A helical minibinder and its variants against a peptide ABC transporter substrate-binding protein

The starting design was a 64-residue minibinder of three helices, which lay mainly with its second and third helices against a peptide ABC transporter substrate-binding protein from Bacillales. All structures and binding outcomes described here were computed, and none was tested by experiment.

Target sequence: MKFKKLCWGLILLCVMLTTACTNTTHTKDMGELYSLALDAYMPIDQGLNGAMKFIAIDMSNFKDIDETDKEQILKYFEKYNVEVMEASYEQLKDKGLFDPQTMALNGLLLRVEKTEISENQIVIEGSKYRSGLGAIGTKVIVQYKNGKWQVTKADTTWKS

Starting binder sequence: SLENMSKEELKKEFEKVFAEVEEEYIKKNGQLPPHFKWMYKTAKETGNYKIYIKYLLKQIKKLQ

A model of the two together, with the target as the first chain:
């Protein structure tokens, strides 16, 4: 009788220990990861950034973000010293910030088309848009290396 | 010439050239850049086809 009750206690403890050992993951701060990835667009074709009055970020295709993450991303881009906003193409048009004759903005629109998330890597495909003749597609790789997330690759995928 | 086309002829030419550019971009890059969808919608809303046809013809040359 006493050995059977002790045996049950040890089984429960082992189950709890094995459960704890199987839950090792890297913490992903998606606000940080999108900020790093989007910021990597900025040095690509820097001429598009010239005399910008704002940075608009379309977050409609962002994965696994909440309102705190959105605020973090918007705050990150304040370093460029222009108005920073969450906006889509349609919202920019409705605000009168998009010229339909030239397809131009007096600022930048940053977008994400795809996000691929893995344990140690996030791949973000998107675009930086200034005008119909001034836009680029982007592919950014952010990797967990040396105890931190960092951009390891940023490429142009298309130009307009 | 685009200068001699009616609004209906320009609309048809726009649809034709847009479809050609869309096909070539998808072939080359696996996707259409998102601003082409905005341009398509804007062209139809405004009826200002001529400027967008000229832009699309530049894109065909670039993709060749």
């Amino acid at each position: 009788m006493k050995f059977k009750k002790l045996c049950w206690g040890l089984i429960l403890l082992c189950v709890m220990l094995t459960t704890a050992c199987t839950n090792t993951t890297h913490t992903k701060d998606m606000g940080e990861l999108y900020s790093l990835a989007l910021d990597a667009y900025m040095p690509i074709d820097q001429g598009l950034n010239g005399a910008m009055k704002f940075i608009a970020i379309d977050m409609s295709n962002f994965k696994d973000i909440d309102e705190t993450d959105k605020e973090q991303i918007l705050k990150y881009f304040e370093k460029y010293n222009v108005e920073v906003m969450e906006a889509s193409y349609e919202q920019l048009k409705d605000k009168g910030l998009f010229d339909p004759q030239t397809m131009a903005l007096n600022g930048l629109l940053l977008r994400v088309e795809k996000t691929e998330i893995s344990e140690n890597q996030i791949v973000i495909e998107g675009s930086k848009y200034r005008s119909g003749l001034g836009a680029i597609g982007t592919k950014v790789i952010v990797q967990y290396k040396n105890g931190k997330w960092q951009v390891t690759k940023a490429d142009t995928t298309w130009k307009s | 010439s685009l200068e001699n086309m009616s609004k209906e002829e320009l609309k048809k030419e726009f649809e034709k050239v847009f479809a050609e550019v869309e096909e070539e971009y998808i072939k080359k890059n696996g996707q259409l850049p998102p601003h082409f969808k905005w341009m398509y919608k804007t062209a139809k809303e405004t009826g200002n086809y001529k400027i967008y046809i000229k832009y699309l013809l530049k894109q065909i040359k670039k993709l060749q």

On binder helix 2, His35 rested against target Met103, Tyr129 and Trp158, and Trp38 against target Tyr89, Leu109, Arg111 and Tyr129. Further along, binder Lys41 and Glu45 formed salt bridges with target Glu90 and Lys93, respectively. Binder Tyr25 in helix 1, and Tyr52, Tyr55 and Lys62 in helix 3, hydrogen-bonded to the target backbone. Each mutation below was made in the best binder available at that point, called the parent sequence.

The mutation p.Glu45Ile, in helix 2, was predicted to weaken binding. Glutamate had paired with target Lys93, a salt bridge that isoleucine cannot form. The variant could not be placed reliably on the target, so the lost charge pair was only a likely explanation.

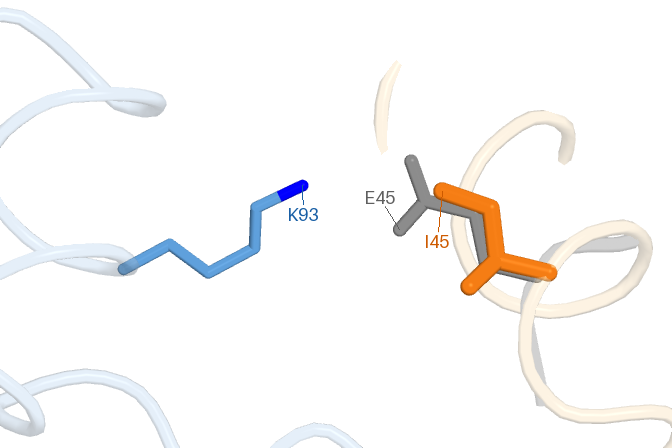
The p.Glu45Ile variant laid onto the earlier pose beside target Lys93, with the old side chain gray, the new one orange and the target residue blue. These views use one predicted model apiece and draw its polar contacts as dashes; the discussion ignores those that don't recur across predictions.

With p.Asn29Tyr, in helix 1, predicted affinity rose sharply. Asparagine had only grazed target Thr157 and Trp158, whereas tyrosine lay against Trp158, probably covering more of the indole with its broad ring. Binder Gln59 also gained contact with target Leu133, although Thr42 and Lys62 gave up some interactions. This design became the parent sequence.

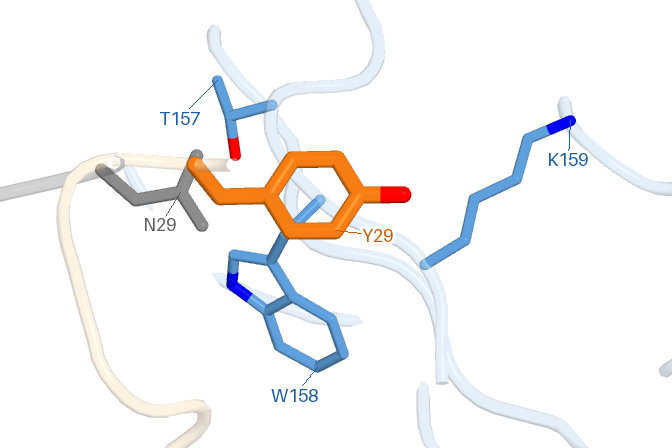
The p.Asn29Tyr mutation beside target Thr157, Trp158 and Lys159.

In helix 2, p.Thr42Glu was predicted to stabilize the complex. In the parent sequence, threonine scarcely reached target Tyr89 and Lys93. The longer, negatively charged glutamate lay along Lys93 and formed a salt bridge with it, which plausibly accounted for the gain. The mutation was carried forward.

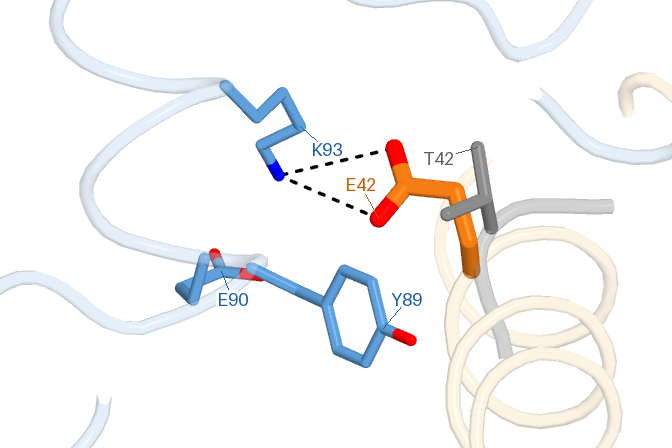
The p.Thr42Glu mutation with target Tyr89, Glu90 and Lys93.

The design carrying p.Tyr29Pro was predicted to bind more weakly. Proline still touched target Trp158, but it offers less surface than tyrosine and lacks the amide hydrogen used in helical hydrogen bonding. Either property could have mattered, and Tyr29 stayed.

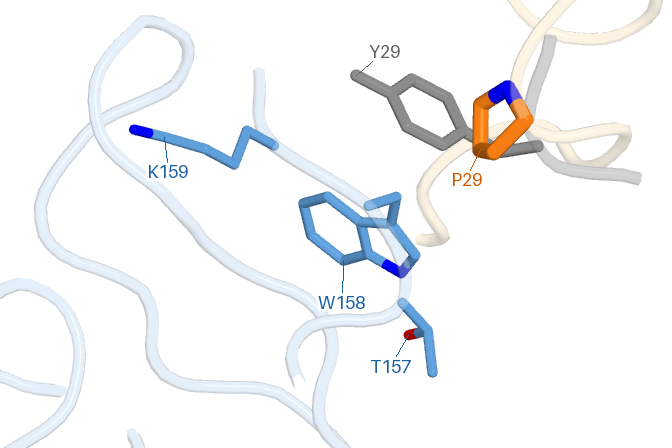
The p.Tyr29Pro mutation near target Thr157, Trp158 and Lys159.

Combining p.Gln31Tyr, p.Trp38Leu and p.Lys62Ser made predicted affinity fall steeply. In the parent sequence, loop residue Gln31 had touched target Trp158, Trp38 had nestled against target Tyr89, Lys93 and Phe98, and Lys62 had hydrogen-bonded to the backbone of target Leu133 and Ser160. No dependable binding geometry emerged for the variant, and the loss could not be assigned to any one mutation.

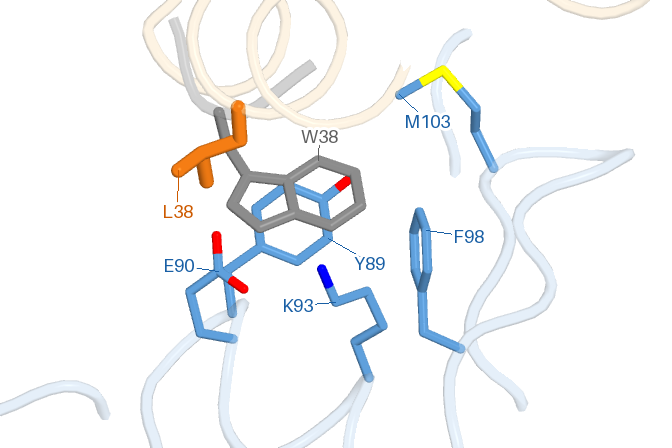
The p.Trp38Leu mutation among target Tyr89, Glu90, Lys93, Phe98 and Met103.

Together, p.His35Phe, p.Met39Arg and p.Tyr55Asn were predicted to destabilize the complex. Phe35 stayed against target Tyr129 and Trp158 but could not reproduce histidine's hydrogen bond to the Gly132 backbone. Asn55 retained contact with target Met103 while losing Gly132 and Leu133. Arg39, in helix 2, remained on Met103 and added a hydrogen bond to Tyr129. This and other new contacts apparently did not compensate, though the individual effects were unresolved.

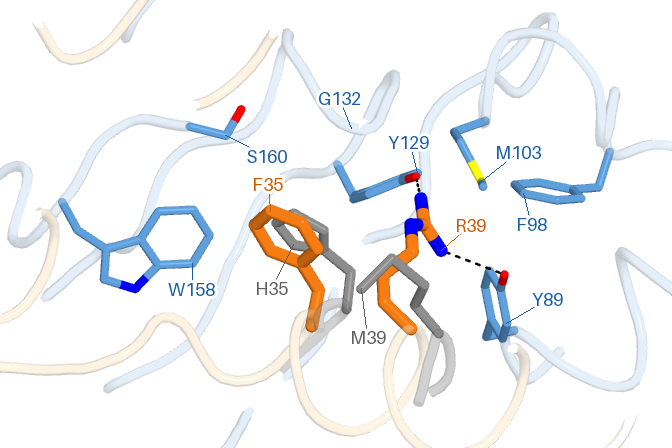
The p.His35Phe and p.Met39Arg mutations with target residues including Met103, Tyr129, Gly132 and Trp158.

A design with p.Pro34Glu, p.His35Gly and p.Trp38Phe, all in helix 2, was predicted to bind much more weakly. It replaced the proline that met target Glu113 and Trp158, removed the histidine ring from beside target Tyr129, and shrank the aromatic group facing target Tyr89. Repulsion from Glu113, lost packing and a more flexible helix were all possible causes, but the variant's placement was too uncertain to distinguish them.

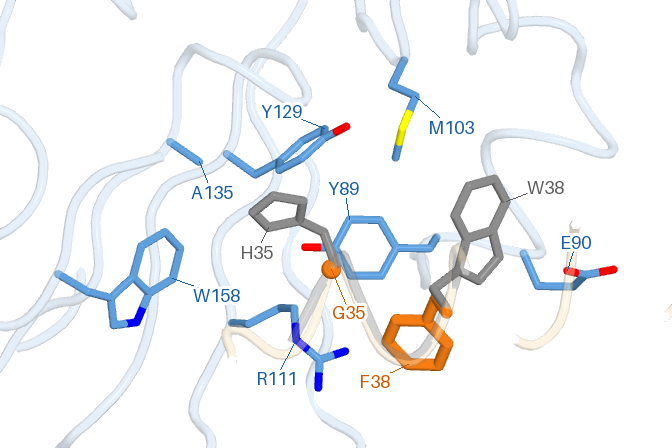
The p.Trp38Phe and p.His35Gly mutations laid onto the earlier pose, near target Tyr89, Met103, Tyr129 and Trp158.

Predicted affinity decreased with p.Trp38Tyr alone. Tyrosine kept contact with target Tyr89 but exchanged Lys93 and Phe98 for Glu90 and Arg111, hydrogen-bonding to the arginine. The larger indole seemed to fill this site better than a phenol could, even one with a polar partner, and Trp38 was retained.

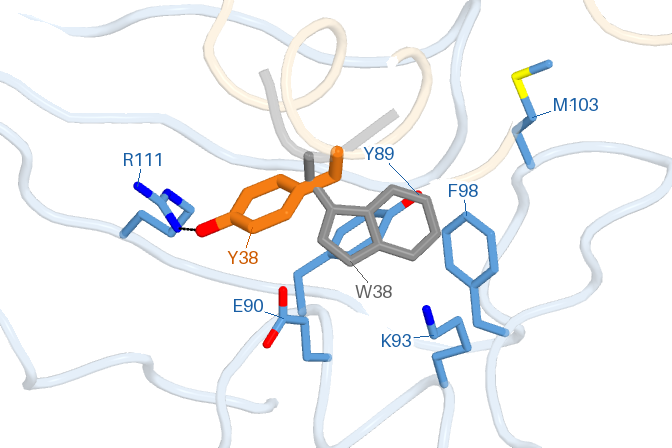
The p.Trp38Tyr mutation among target Tyr89, Glu90, Lys93, Phe98 and Arg111.

The mutation p.Tyr29Ile was predicted to weaken binding. Isoleucine still met target Trp158, but among other shifts, binder Tyr25 and His35 lost their hydrogen bonds to the target backbone. Taken with the proline result, this suggested that a flat aromatic ring suited Trp158 better than a compact aliphatic group.

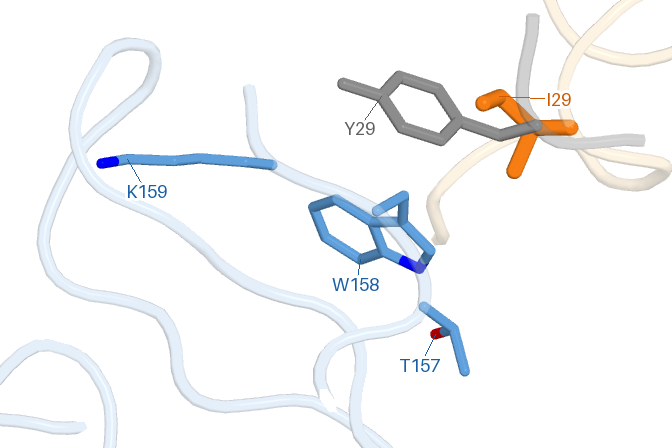
The p.Tyr29Ile mutation beside target Thr157, Trp158 and Lys159.

In helix 3, p.Tyr55Leu was predicted to strengthen binding. Tyrosine had contacted target Met103, Gly132 and Leu133 and hydrogen-bonded to the Gly132 backbone. Leucine leaned on target Thr102 instead, while binder His35 settled against Gly132. A smaller side chain that favors helices may have fitted more easily, although the contacts alone did not explain the gain. Leu55 entered the parent sequence.

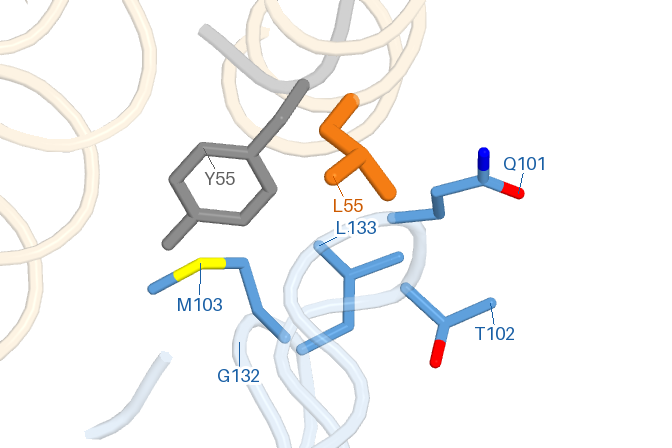
The p.Tyr55Leu mutation with target Thr102, Met103, Gly132 and Leu133.

Predicted affinity was essentially unchanged by p.Tyr52Phe. Removing the hydroxyl eliminated a hydrogen bond to the backbone of target Pro100, and the ring left that proline while remaining on Met103. The bond appeared to contribute little net stability, perhaps because water can satisfy the same groups. Tyr52 was kept.

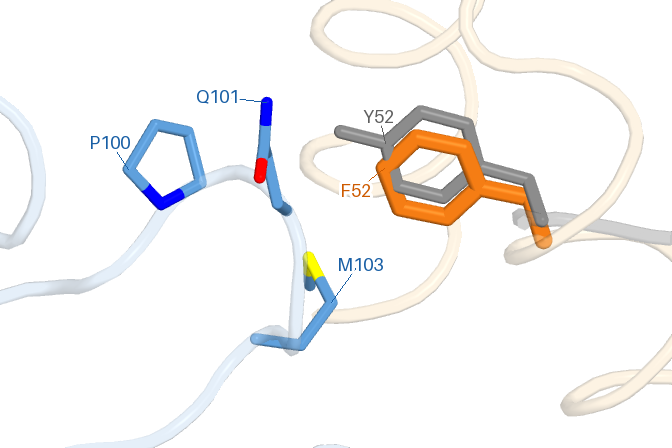
The p.Tyr52Phe mutation near target Pro100, Gln101 and Met103.

The design with p.Ile51Met, in helix 3, was predicted to bind about as tightly as the parent sequence. Methionine preserved isoleucine's contact with target Gln101 and extended to Pro100. The cost of ordering a more flexible chain may have offset the added contact, and the mutation was not adopted.

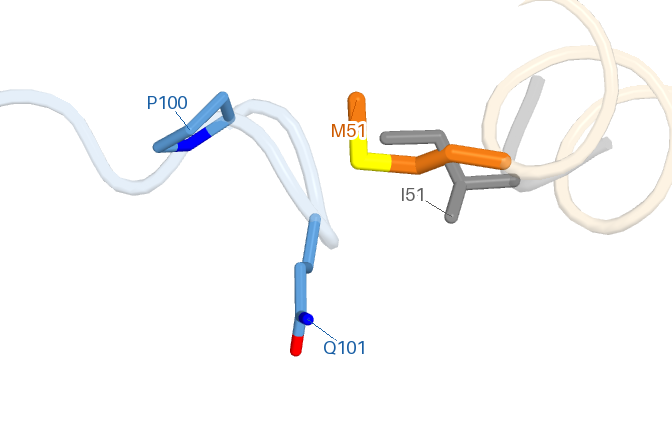
The p.Ile51Met mutation beside target Pro100 and Gln101.

In helix 1, p.Tyr25Arg was predicted to destabilize the complex severely. Tyrosine had hydrogen-bonded to the backbone of target Lys159, whereas arginine only brushed Lys159 and Ser160. Binder His35 also switched its hydrogen bond from target Gly132 to Ser160. A flexible cation near a lysine was probably a poor substitute for the ring.

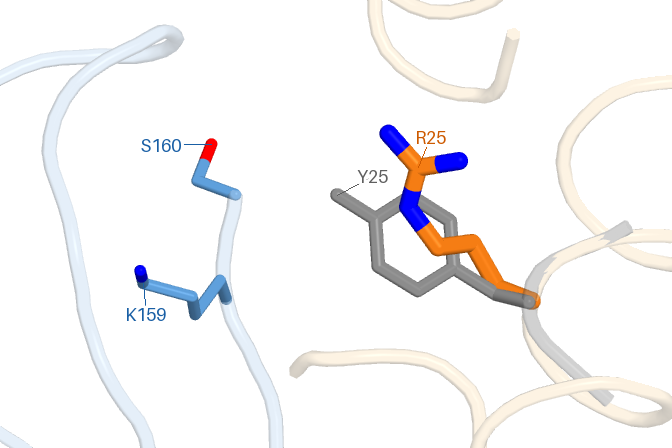
The p.Tyr25Arg mutation with target Lys159 and Ser160.

With p.Lys58Met, in helix 3, predicted affinity held steady. Both side chains lay against target Leu133, suggesting that the hydrocarbon stem of lysine made this contact and that its charge mattered little. The parent sequence kept Lys58.

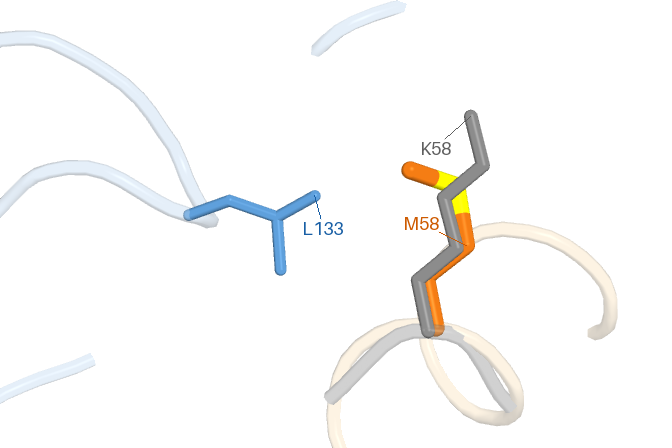
The p.Lys58Met mutation beside target Leu133.

The mutation p.Lys62Arg was predicted neither to strengthen nor to weaken binding appreciably. Arginine preserved the hydrogen bonds to the backbone of target Leu133 and Ser160, though it no longer pressed against the serine. Either long, basic donor seemed adequate, and lysine remained.

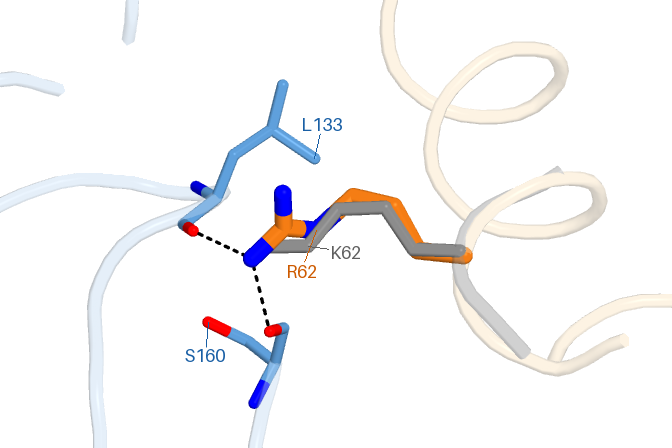
The p.Lys62Arg mutation near target Leu133 and Ser160.

When p.Tyr52Ala, p.Leu55Ser and p.Lys62Gln were combined, predicted affinity fell. Ala52 lost tyrosine's contacts with target Pro100 and Met103, Ser55 left target Thr102 and hardly reached Leu133, and Gln62 lacked the hydrogen bonds to target Leu133 and Ser160. Shortening these side chains together probably loosened the hold of helix 3, but their separate shares were unknown.

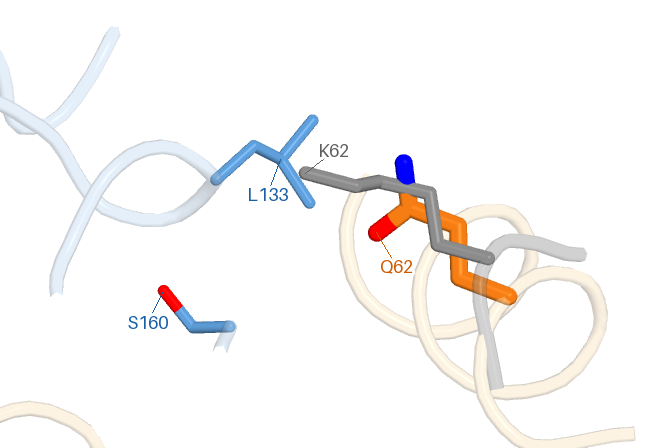
The p.Lys62Gln mutation with target Leu133 and Ser160.

The charge reversal p.Lys12Glu, in helix 1, left predicted affinity about the same. Neither residue made lasting contact with the target, consistent with a position outside the interface. It was not carried forward.

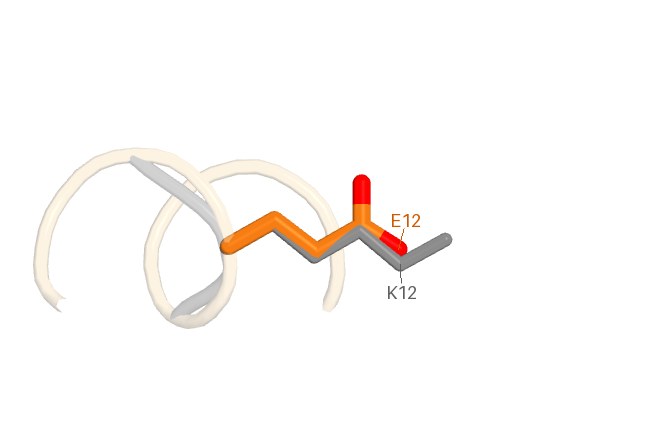
The p.Lys12Glu mutation, with no target residue near enough to be drawn.

A design combining p.Glu3Asp, p.Tyr25Phe and p.Phe36Met was predicted to bind more tightly. Loop position 3 remained away from the target, and Met36 in helix 2 just grazed target Gly132, whereas phenylalanine there had made no stable contact. Phe25 gave up the hydrogen bond to target Lys159 and rested on Ser160. Binder Tyr29 also reached Lys159 and Leu55 reached Gly132, while Trp38 drew away from target Leu109, Arg111 and Tyr129. No mutation could be credited alone, and all three entered the parent sequence.

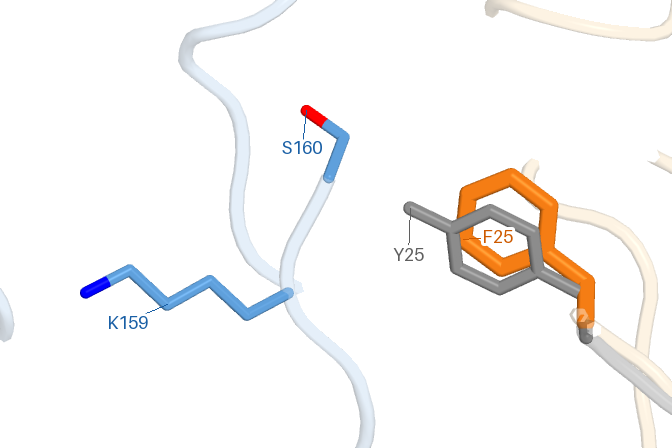
The p.Tyr25Phe mutation beside target Lys159 and Ser160.

In helix 3, p.Gln59Tyr was predicted to weaken binding. Tyrosine retained glutamine's contacts with target Leu133 and Ser160 and hydrogen-bonded to the Gly132 backbone. Binder Leu55 lost touch with Gly132, while Trp38 recovered its earlier partners. The ring may have crowded Leu55, but the contacts gave no clear explanation, and Gln59 stayed.

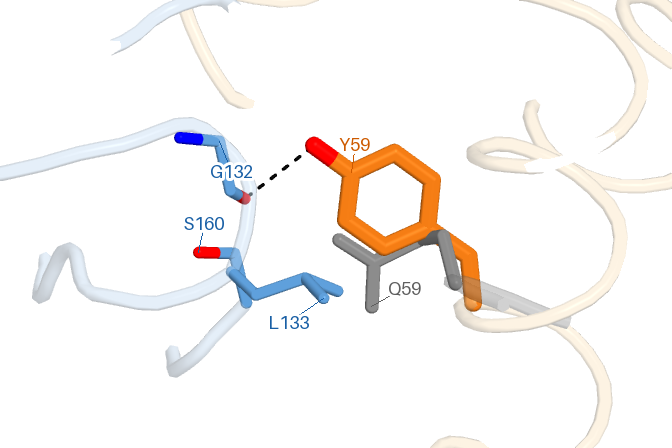
The p.Gln59Tyr mutation with target Gly132, Leu133 and Ser160.

The best design overall carried p.Glu3Asp, p.Tyr25Phe, p.Asn29Tyr, p.Phe36Met, p.Thr42Glu and p.Tyr55Leu. It was predicted to bind far more tightly than the starting design, and its interface was modelled with confidence.

Final binder sequence: SLDNMSKEELKKEFEKVFAEVEEEFIKKYGQLPPHMKWMYKEAKETGNYKIYIKLLLKQIKKLQ

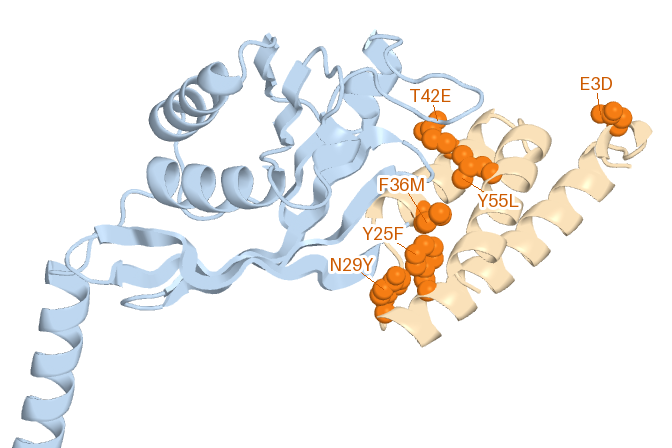
The whole final complex, with the target pale blue, the binder pale orange and side chains that differ from the start as orange spheres.

The predictions favored a binder with aromatic rings against the target's C-terminal residues: tyrosine at position 29 on Trp158, and phenylalanine or tyrosine at 25 beside Lys159 and Ser160. On helix 2 they favored tryptophan at 38 against target Tyr89 and Phe98, and glutamate at 42 opposite target Lys93. Binder His35 sat centrally among target Tyr129, Gly132 and Trp158, although it was never varied alone. On helix 3, leucine was preferred to tyrosine at 55, while either tyrosine or phenylalanine served at 52 and either lysine or arginine at 62.

The predictions disfavored arginine at binder position 25, proline or isoleucine at 29, a smaller side chain at 38, tyrosine at 59, and the joint shortening of 52, 55 and 62. Isoleucine at 45 was also unfavorable, at least in the starting design. An added hydrogen bond did not reliably raise predicted affinity, and the size and shape of a side chain often appeared to matter more.